# A nanobody against LYR motif-containing protein 9

A tryptophan sits on one helix of the target, between an aspartate and a lysine on neighbouring turns. The target is LYR motif-containing protein 9 from Echeneis naucrates, and the binder is a 122-residue nanobody. Every structure and outcome here comes from judging computer-modelled interfaces, not from measurement.

Target sequence: MSPLAGAQLIHTPVQLYRYLLRCCKLLPTPAMQHHYRHAIRQGYRSHSDEDDPERIQMIIQRAITDADWILDKVRMTSI

Starting nanobody: QVQLVESGGGLVQAGGSLRLSCAASGRNYEILPAGWFRQAPGKERDIVAAILSYDGSTYYADSVKGRFTISRDNAKNTVYLQMNSLKPEDTAVYYCNAKLSSKGTGETVDSWGQGTQVTVSS

Predicted complex (target, then binder):
Amino acid sequence: MSPLAGAQLIHTPVQLYRYLLRCCKLLPTPAMQHHYRHAIRQGYRSHSDEDDPERIQMIIQRAITDADWILDKVRMTSI
Amino acid sequence: QVQLVESGGGLVQAGGSLRLSCAASGRNYEILPAGWFRQAPGKERDIVAAILSYDGSTYYADSVKGRFTISRDNAKNTVYLQMNSLKPEDTAVYYCNAKLSSKGTGETVDSWGQGTQVTVSS
């Protein structure tokens, strides 16, 4: 289940990039946010020349799954 | 039902090392994001380390940075936690959690392992 509204509307790499940056702002510390912002940018570059539509959608869904999972699991820690 | 199976726990002296493994029990599932969590008696379960599927990026709790390394072997469908410079404070049951994707349908499931005990003696 996605932690942010609009995940089901993500169909393009740019839309994904913006979604992941929003997810990054929900991380509990600035150090985590800095780390994952860098990782998001690197992931965007590493897939930037993919032009197979099925591959692009798989990459998008995988990235959304990762983001939703890490936010869910970070929230499990002690409060 | 798909299961995650942890192994590699045990008793070790402070300063020692252990490597934990987490493997999916079925060939029809791919491990996507995965992580290691630990729980001491009477405490909440805390995240220790995570590895993401999109780009392989990793996260570590501050208490384990520099000592623990999470990694994955996609060919073996297995996630590892290498634990070095162990301290008595690391004593806990360690659990693996992952989002598993069915190769046939693409459906995902959140799955926990059974836990493996790690005990670090002084």

Numbering runs sequentially along each chain, without an antibody scheme. Each step alters the best design so far, called the parent, and changes always belong to the binder.

## Tyrosine 54 to threonine

Tyr54, in CDR2, lies against target Gly43, His47, Ile59 and Ala63, and hydrogen-bonds to the backbone of Gly43 and Tyr44. With threonine here, does the binder hold on any differently?

Result: Not really; the predicted hold is about the same, and the parent stays. Thr54 rests on target Arg62 and Ala63 and adds a hydrogen bond to Asp66, which may offset losing the ring.

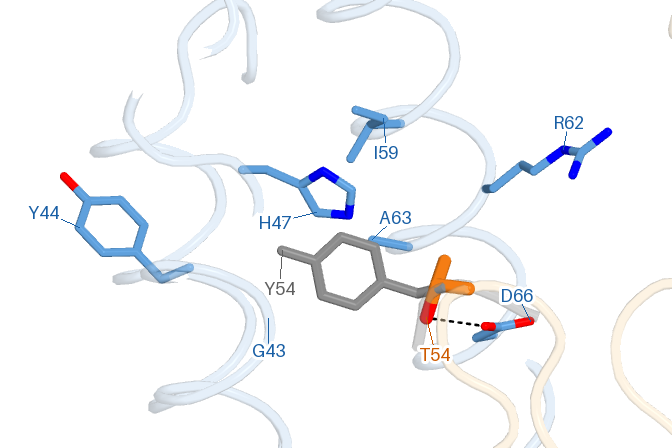
Tyrosine 54 to threonine near target Gly43, His47 and Asp66, with the old side chain gray, the new one orange and target residues blue. Here and below, any dashes link polar atoms that lie close in one sampled model; a bond that most other predictions lack is treated as absent in the text.

## Leucine 32 to glutamate, alanine 34 to phenylalanine

In CDR1, Leu32 leans on target Arg62 and Thr65, while Ala34 grazes Trp69. How would these changes affect engagement?

Result: They weaken predicted engagement and are dropped. Glu32 finds no lasting partner, and Phe34 still only grazes Trp69. Binder Glu30 loses its salt bridge to target Arg62 and Pro33 loses some packing, suggesting a displaced loop.

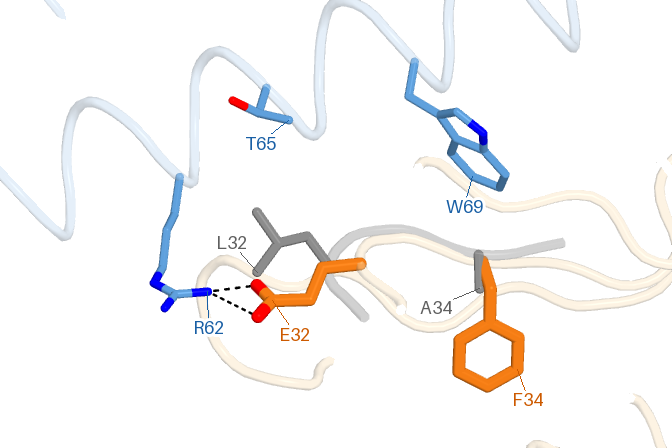
Leucine 32 to glutamate and alanine 34 to phenylalanine, with target Arg62, Thr65 and Trp69.

## Threonine 58 to glycine

Thr58, in CDR2, hydrogen-bonds through its backbone to target His35. Is the glycine variant a weaker or stronger partner?

Result: Apparently neither, in the model, so the parent stands. Gly58 keeps no regular contact, which suggests that the bond contributes little.

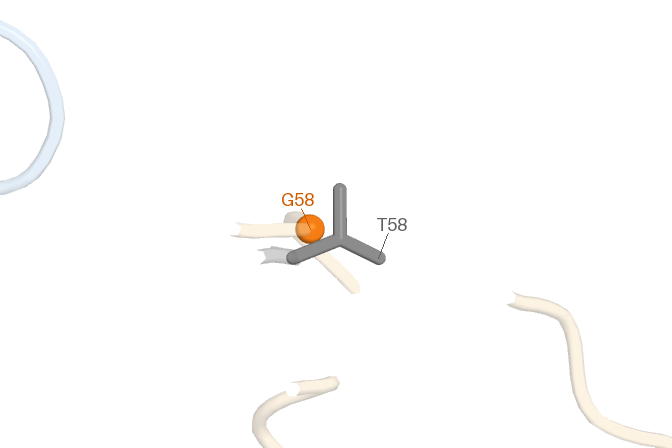
Threonine 58 to glycine, with no target residue near enough to draw.

## Threonine 58 to alanine, tyrosine 59 to lysine

Beside Thr58 and its bond to target His35, Tyr59 covers target Met32 and Tyr36. Does this variant bind less well than the parent?

Result: No, it is predicted to bind about as well, and the parent remains. Ala58 lets go, but Lys59 hydrogen-bonds to target His35 and packs on Tyr36. Lysine's long chain and polar tip may stand in for the lost contacts.

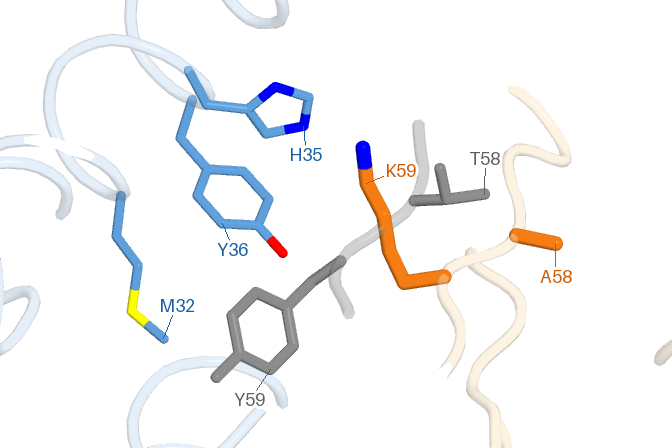
Threonine 58 to alanine and tyrosine 59 to lysine, with target Met32, His35 and Tyr36.

## Proline 33 to arginine, alanine 50 to phenylalanine

Pro33, in CDR1, nestles against target Thr65, Asp66 and Trp69, and Ala50, in CDR2, also meets Trp69. What is the binding outcome?

Result: Predicted binding is severely impaired, and the pair is discarded. The model cannot place the binder reliably. Both replacements are much larger and plausibly crowd the tryptophan, though their effects cannot be separated.

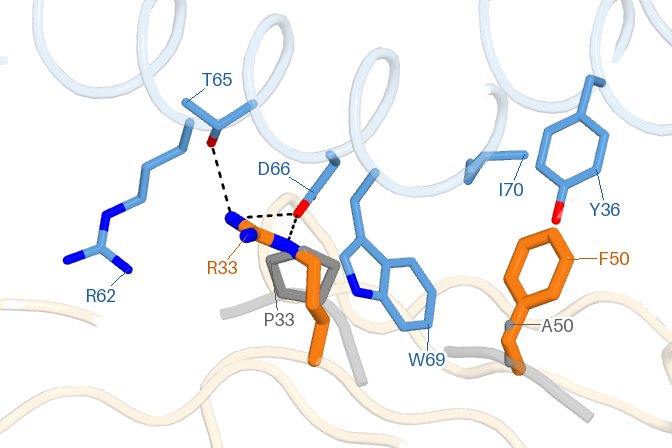
Proline 33 to arginine and alanine 50 to phenylalanine, with target Thr65, Asp66 and Trp69.

## Leucine 52 to alanine, serine 53 to phenylalanine

In CDR2, Leu52 packs against target Tyr36, Asp66 and Trp69, while Ser53 bonds to Asp66 through both backbone and side chain. Do these changes compromise recognition?

Result: Yes, predicted recognition suffers, and neither is kept. Ala52 only brushes target Asp66 and Ile70, and Phe53 retains just the backbone bond. Losing leucine's hydrophobic filling is a plausible cause, but it is not tested alone.

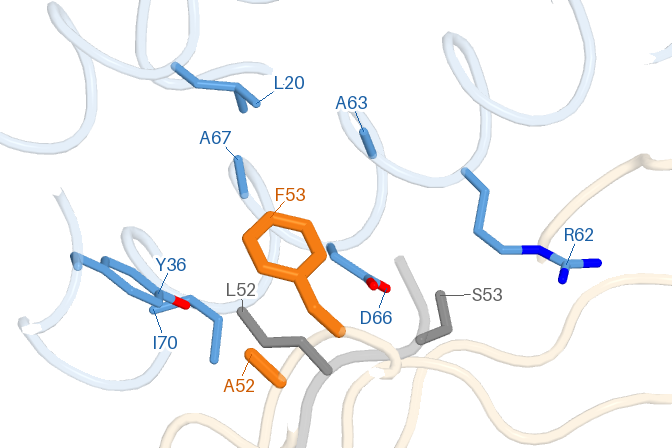
Leucine 52 to alanine and serine 53 to phenylalanine, with target Tyr36, Asp66 and Ile70.

## Tyrosine 59 to threonine, asparagine 97 to phenylalanine

Tyr59 lies on target Met32 and Tyr36, and Asn97, in CDR3, hydrogen-bonds to target Trp69. Does swapping both alter the binder's hold?

Result: Yes, it is predicted to lose much of its hold, so the parent stays. No dependable arrangement emerges. Phenylalanine cannot make asparagine's hydrogen bond, and threonine offers less surface than tyrosine; either could matter.

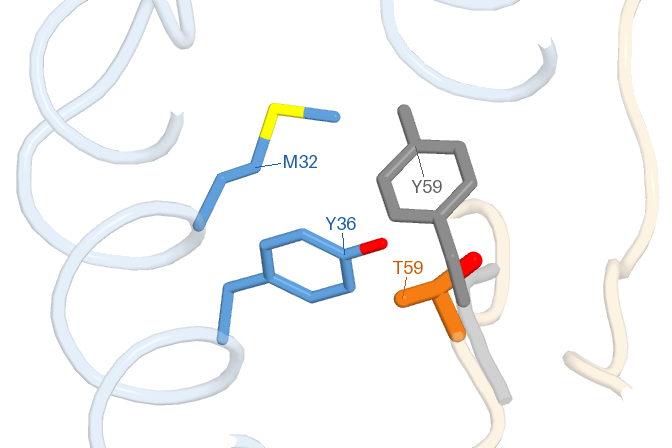
Tyrosine 59 to threonine, with target Met32 and Tyr36.

## Asparagine 97 to arginine

Here Asn97, the hydrogen-bond partner of target Trp69, changes alone. How would arginine affect engagement?

Result: It greatly weakens predicted engagement and is rejected. The binder's position becomes uncertain. Since phenylalanine also appears in a poor variant, the spot probably suits a small polar residue; arginine may additionally repel target Lys73.

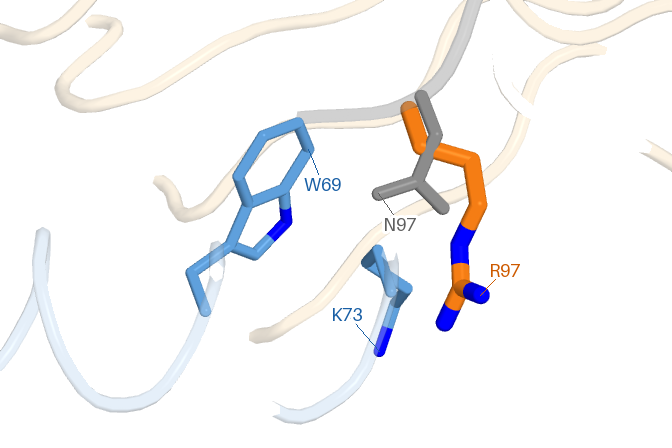
Asparagine 97 to arginine, with target Trp69 and Lys73.

## Aspartate 55 to asparagine, asparagine 97 to leucine

Asp55, in CDR2, skims target Ala39 and Gly43, while Asn97 bonds to Trp69. Is this variant a weaker or stronger partner?

Result: Weaker, it appears from the model, and it is set aside. Again there is no trustworthy placement. Leucine is near asparagine's size but nonpolar, which fits a need for polarity at 97, although Asn55 may contribute.

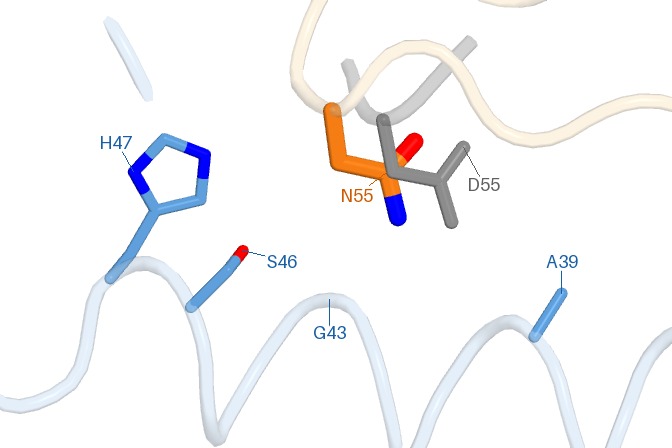
Aspartate 55 to asparagine, with target Ala39, Gly43, Ser46 and His47.

## Glycine 35 to asparagine, tyrosine 54 to phenylalanine

Gly35, in CDR1, lightly meets target Trp69, and Tyr54 bonds to the backbone of target Gly43 and Tyr44. Does this variant bind less well than the parent?

Result: Yes, far less well by prediction, and the parent stands. The model settles on no reliable complex. A side chain at 35 may crowd Trp69, but this step cannot separate that from losing tyrosine's hydroxyl.

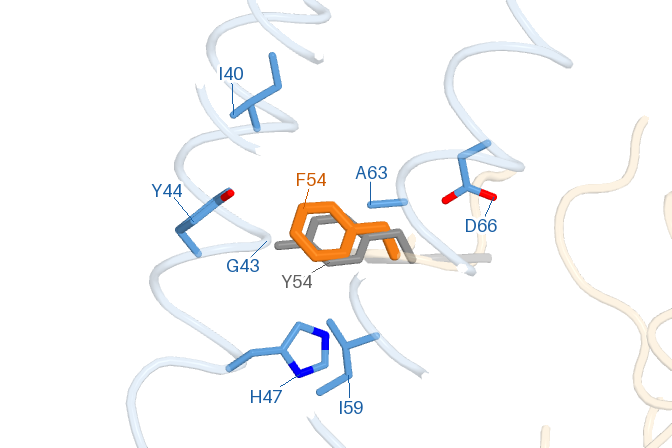
Tyrosine 54 to phenylalanine, with target Gly43, Tyr44, His47 and Ile59.

## Proline 33 to tyrosine

Pro33 fits against target Thr65, Asp66 and Trp69. What does tyrosine alone do to binding?

Result: Predicted binding is badly impaired, and the change is dropped. As with the variant carrying arginine here, no convincing fit appears. Proline's compact, rigid ring probably suits a space too tight for either.

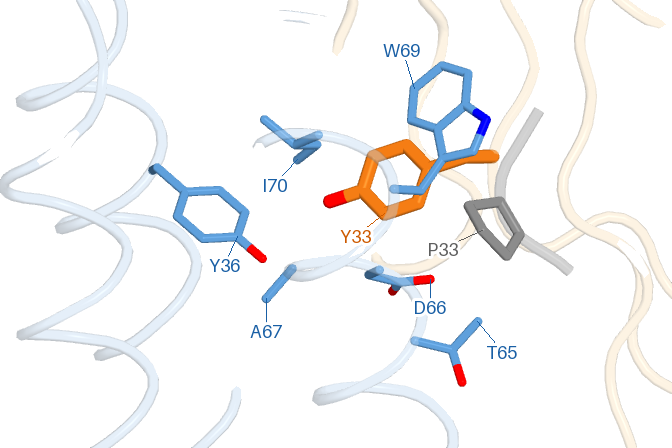
Proline 33 to tyrosine, with target Tyr36, Thr65, Asp66 and Trp69.

## Tyrosine 54 to phenylalanine, tyrosine 59 to tryptophan

Tyr54 sits among target Gly43, His47, Ile59 and Ala63, and Tyr59 covers target Met32 and Tyr36. Do these changes compromise recognition?

Result: No, predicted recognition improves, and this becomes the parent. Phe54 keeps the ring's packing and adds target Tyr44, while Trp59 lies on Met32 and His35. Neither earns sole credit, but the hydroxyl at 54 looks dispensable, which casts suspicion on Asn35 in the previous Phe54 variant.

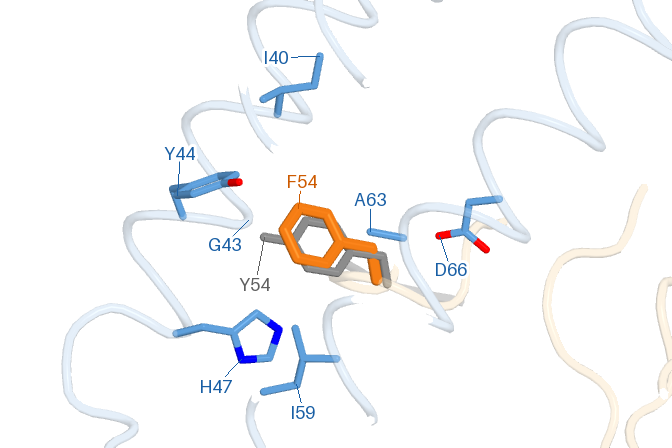
Tyrosine 54 to phenylalanine, with target Gly43, Tyr44, Ile59 and Ala63.

## Aspartate 55 to glycine

In this parent, Asp55 presses on target Gly43. With glycine, does the binder hold on any differently?

Result: Yes, it is predicted to hold on better, and Gly55 is carried forward. Glycine only skims the helix, but binder Phe54 now reaches target Leu20 and binder Ser57 meets Ala39. Removing the side chain seems to let the loop settle closer.

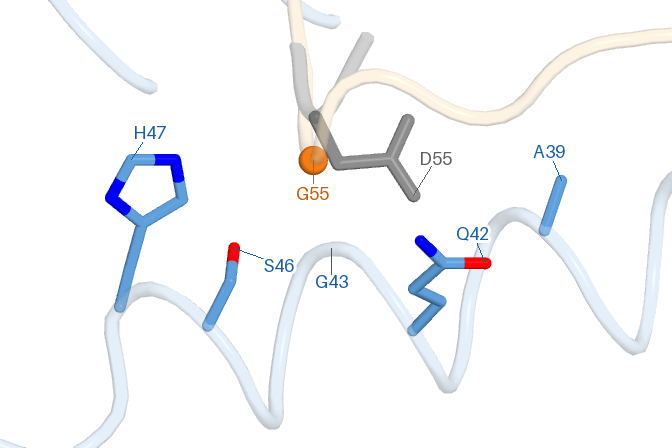
Aspartate 55 to glycine, with target Ala39, Gln42, Gly43 and Ser46.

## Serine 53 to tryptophan, glycine 104 to leucine

Ser53 hydrogen-bonds to target Asp66 and the backbone of Arg62, while Gly104, in CDR3, has no lasting contact. How would these changes affect engagement?

Result: They strengthen predicted engagement, and both enter the parent. Trp53 keeps the backbone bond to Asp66 and spreads over target His47, Met58, Ile59 and Arg62; Leu104 makes no regular contact. The broad indole is the likelier cause, though it is not isolated. The earlier Phe53 lacked this packing and came without Leu52.

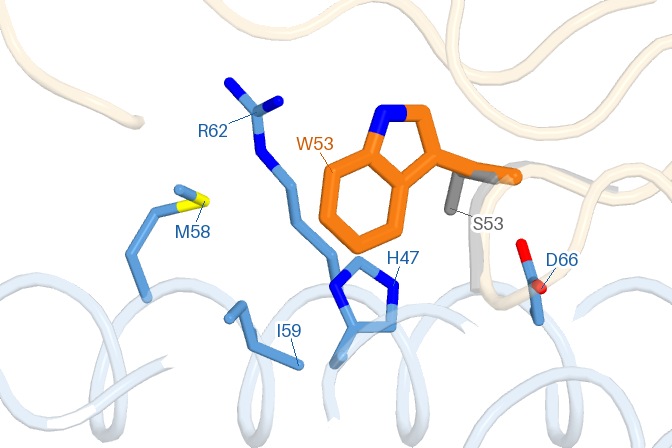
Serine 53 to tryptophan, with target His47, Met58, Ile59, Arg62 and Asp66.

## Serine 101 to leucine, valine 109 to tyrosine

In CDR3, Ser101 brushes target Arg62, and Val109 has no steady partner. Is this variant a weaker or stronger partner for the target?

Result: Apparently neither, by prediction, so the parent is unchanged. Leu101 still only brushes Arg62 and Tyr109 engages nothing, so the added bulk seems to go unused.

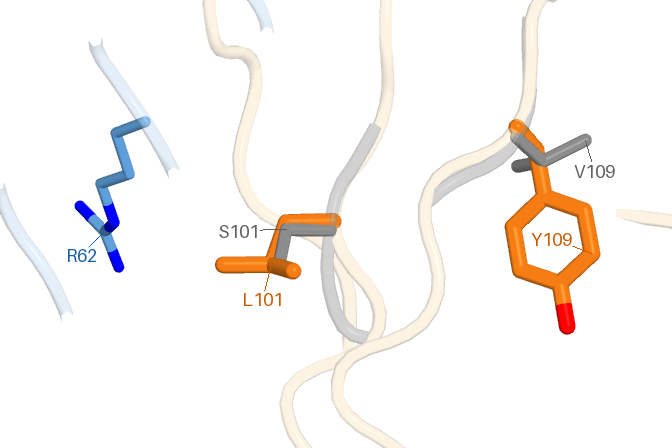
Serine 101 to leucine and valine 109 to tyrosine, with target Arg62.

## Glycine 55 to aspartate, serine 101 to leucine

Gly55 skims target Gln42, Gly43 and Ser46, and Ser101 grazes Arg62. Does this variant bind less well than the parent?

Result: Yes, less well in the model, and it is not kept. Asp55 presses on target Ala39, Gln42 and Gly43, while binder Ser57 loses Ala39. Leu101 looks harmless in the preceding step, so aspartate probably props the loop away.

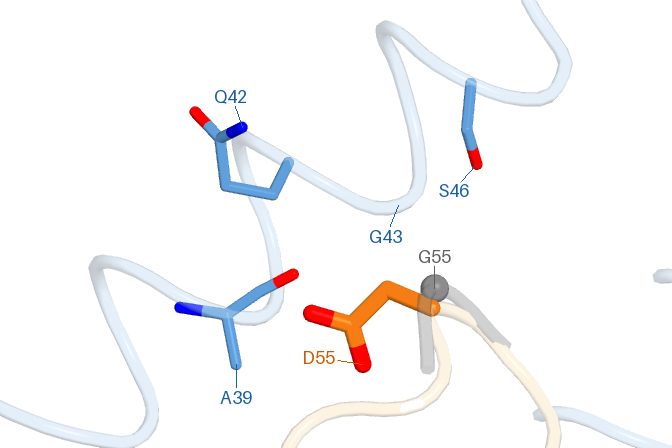
Glycine 55 to aspartate, with target Ala39, Gln42, Gly43 and Ser46.

## Alanine 34 to proline

Ala34 makes only glancing contact with target Trp69. What is the binding outcome with proline?

Result: Predicted binding is heavily impaired, and the parent stays. Pro34 touches Trp69 just as lightly, so the contacts do not explain the loss. Proline may strain the binder's own backbone.

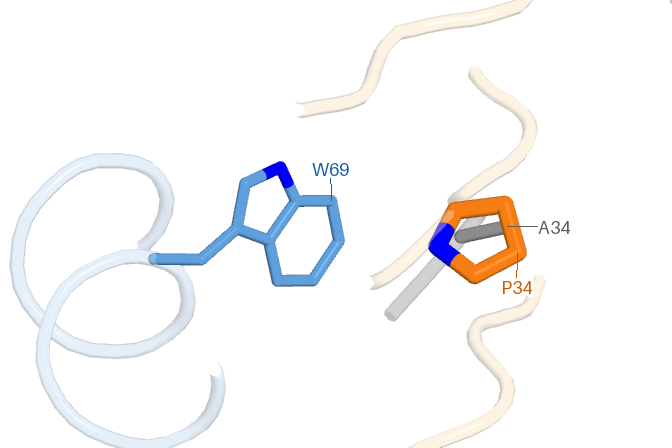
Alanine 34 to proline, with target Trp69.

## Tryptophan 53 to lysine, aspartate 110 to proline

Trp53 covers target His47, Met58, Ile59 and Arg62. Asp110, in CDR3, forms a salt bridge with target Lys73 while lying near Asp72. Do these changes compromise recognition?

Result: Yes, predicted recognition is compromised, and both are dropped. Lys53 gives up most of the packing and puts positive charge beside Arg62, while Pro110 loses the salt bridge. Either could account for the decline.

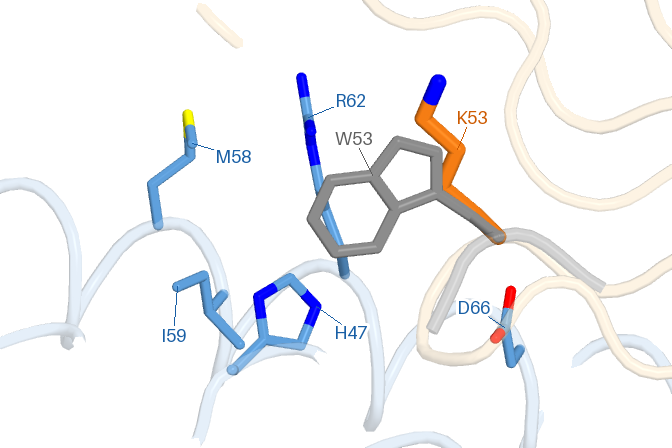
Tryptophan 53 to lysine, with target His47, Met58, Ile59 and Arg62.

## Leucine 52 to isoleucine, threonine 108 to tyrosine

Leu52 contacts target Tyr36, Asp66, Trp69 and Ile70, and Thr108, in CDR3, grazes Thr65. Does this variant hold on any differently?

Result: Not really; the predicted hold is similar, and the parent remains. Ile52 keeps only Asp66 and Ile70, while Tyr108 packs on target Gln61 and Thr65. Loss and gain may cancel.

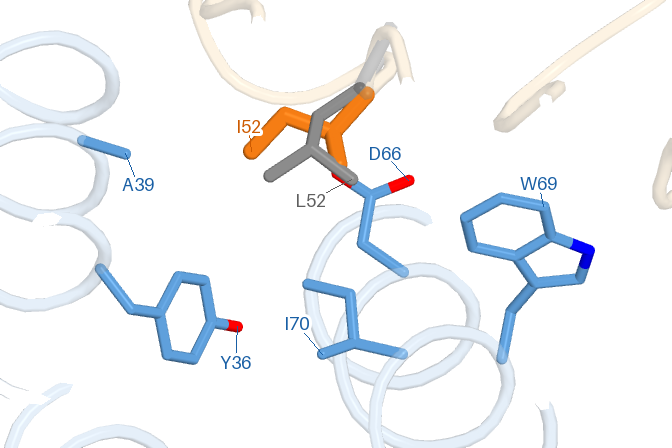
Leucine 52 to isoleucine, with target Tyr36, Asp66, Trp69 and Ile70.

## The best design

The best design carries Trp53, Phe54, Gly55, Trp59 and Leu104. It is predicted to bind far better than the start, with a confidently modelled interface.

Final sequence: QVQLVESGGGLVQAGGSLRLSCAASGRNYEILPAGWFRQAPGKERDIVAAILWFGGSTWYADSVKGRFTISRDNAKNTVYLQMNSLKPEDTAVYYCNAKLSSKLTGETVDSWGQGTQVTVSS

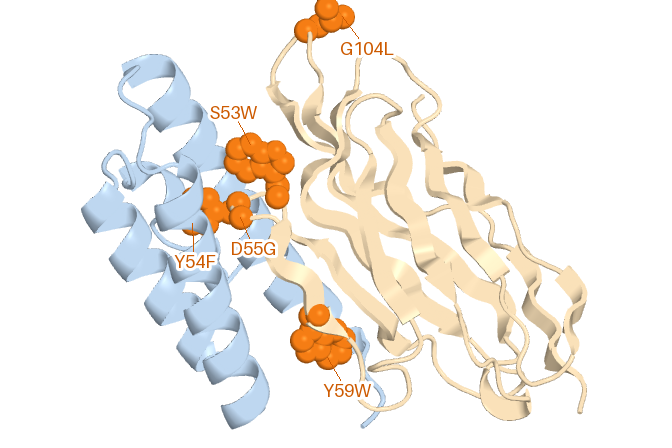
The whole final complex, with the target pale blue, the binder pale orange and side chains that differ from the start as orange spheres.

## What does this target want from a binder?

Around target Trp69, the predictions favor compact binder residues: Pro33, Ala34, Gly35, Ala50 and a polar Asn97, which bonds to Trp69 and Lys73. Pro33 and Asn97 have the most direct support, and a leucine-sized hydrophobe at 52 appears to complete this patch.

Toward target His47 and Ile59, they favor aromatic rings at binder 53 and 54, with backbone bonds to Asp66, followed by glycine at 55 opposite Gly43. Trp59 rests on target His35, while salt bridges from binder Glu30 to Arg62 and Asp110 to Lys73 flank the site. Binder positions 58, 101 and 109 look tolerant.

The predictions argue against bulk at 33 or 97, proline at 34, aspartate at 55 and, less certainly, positive charge beside target Arg62.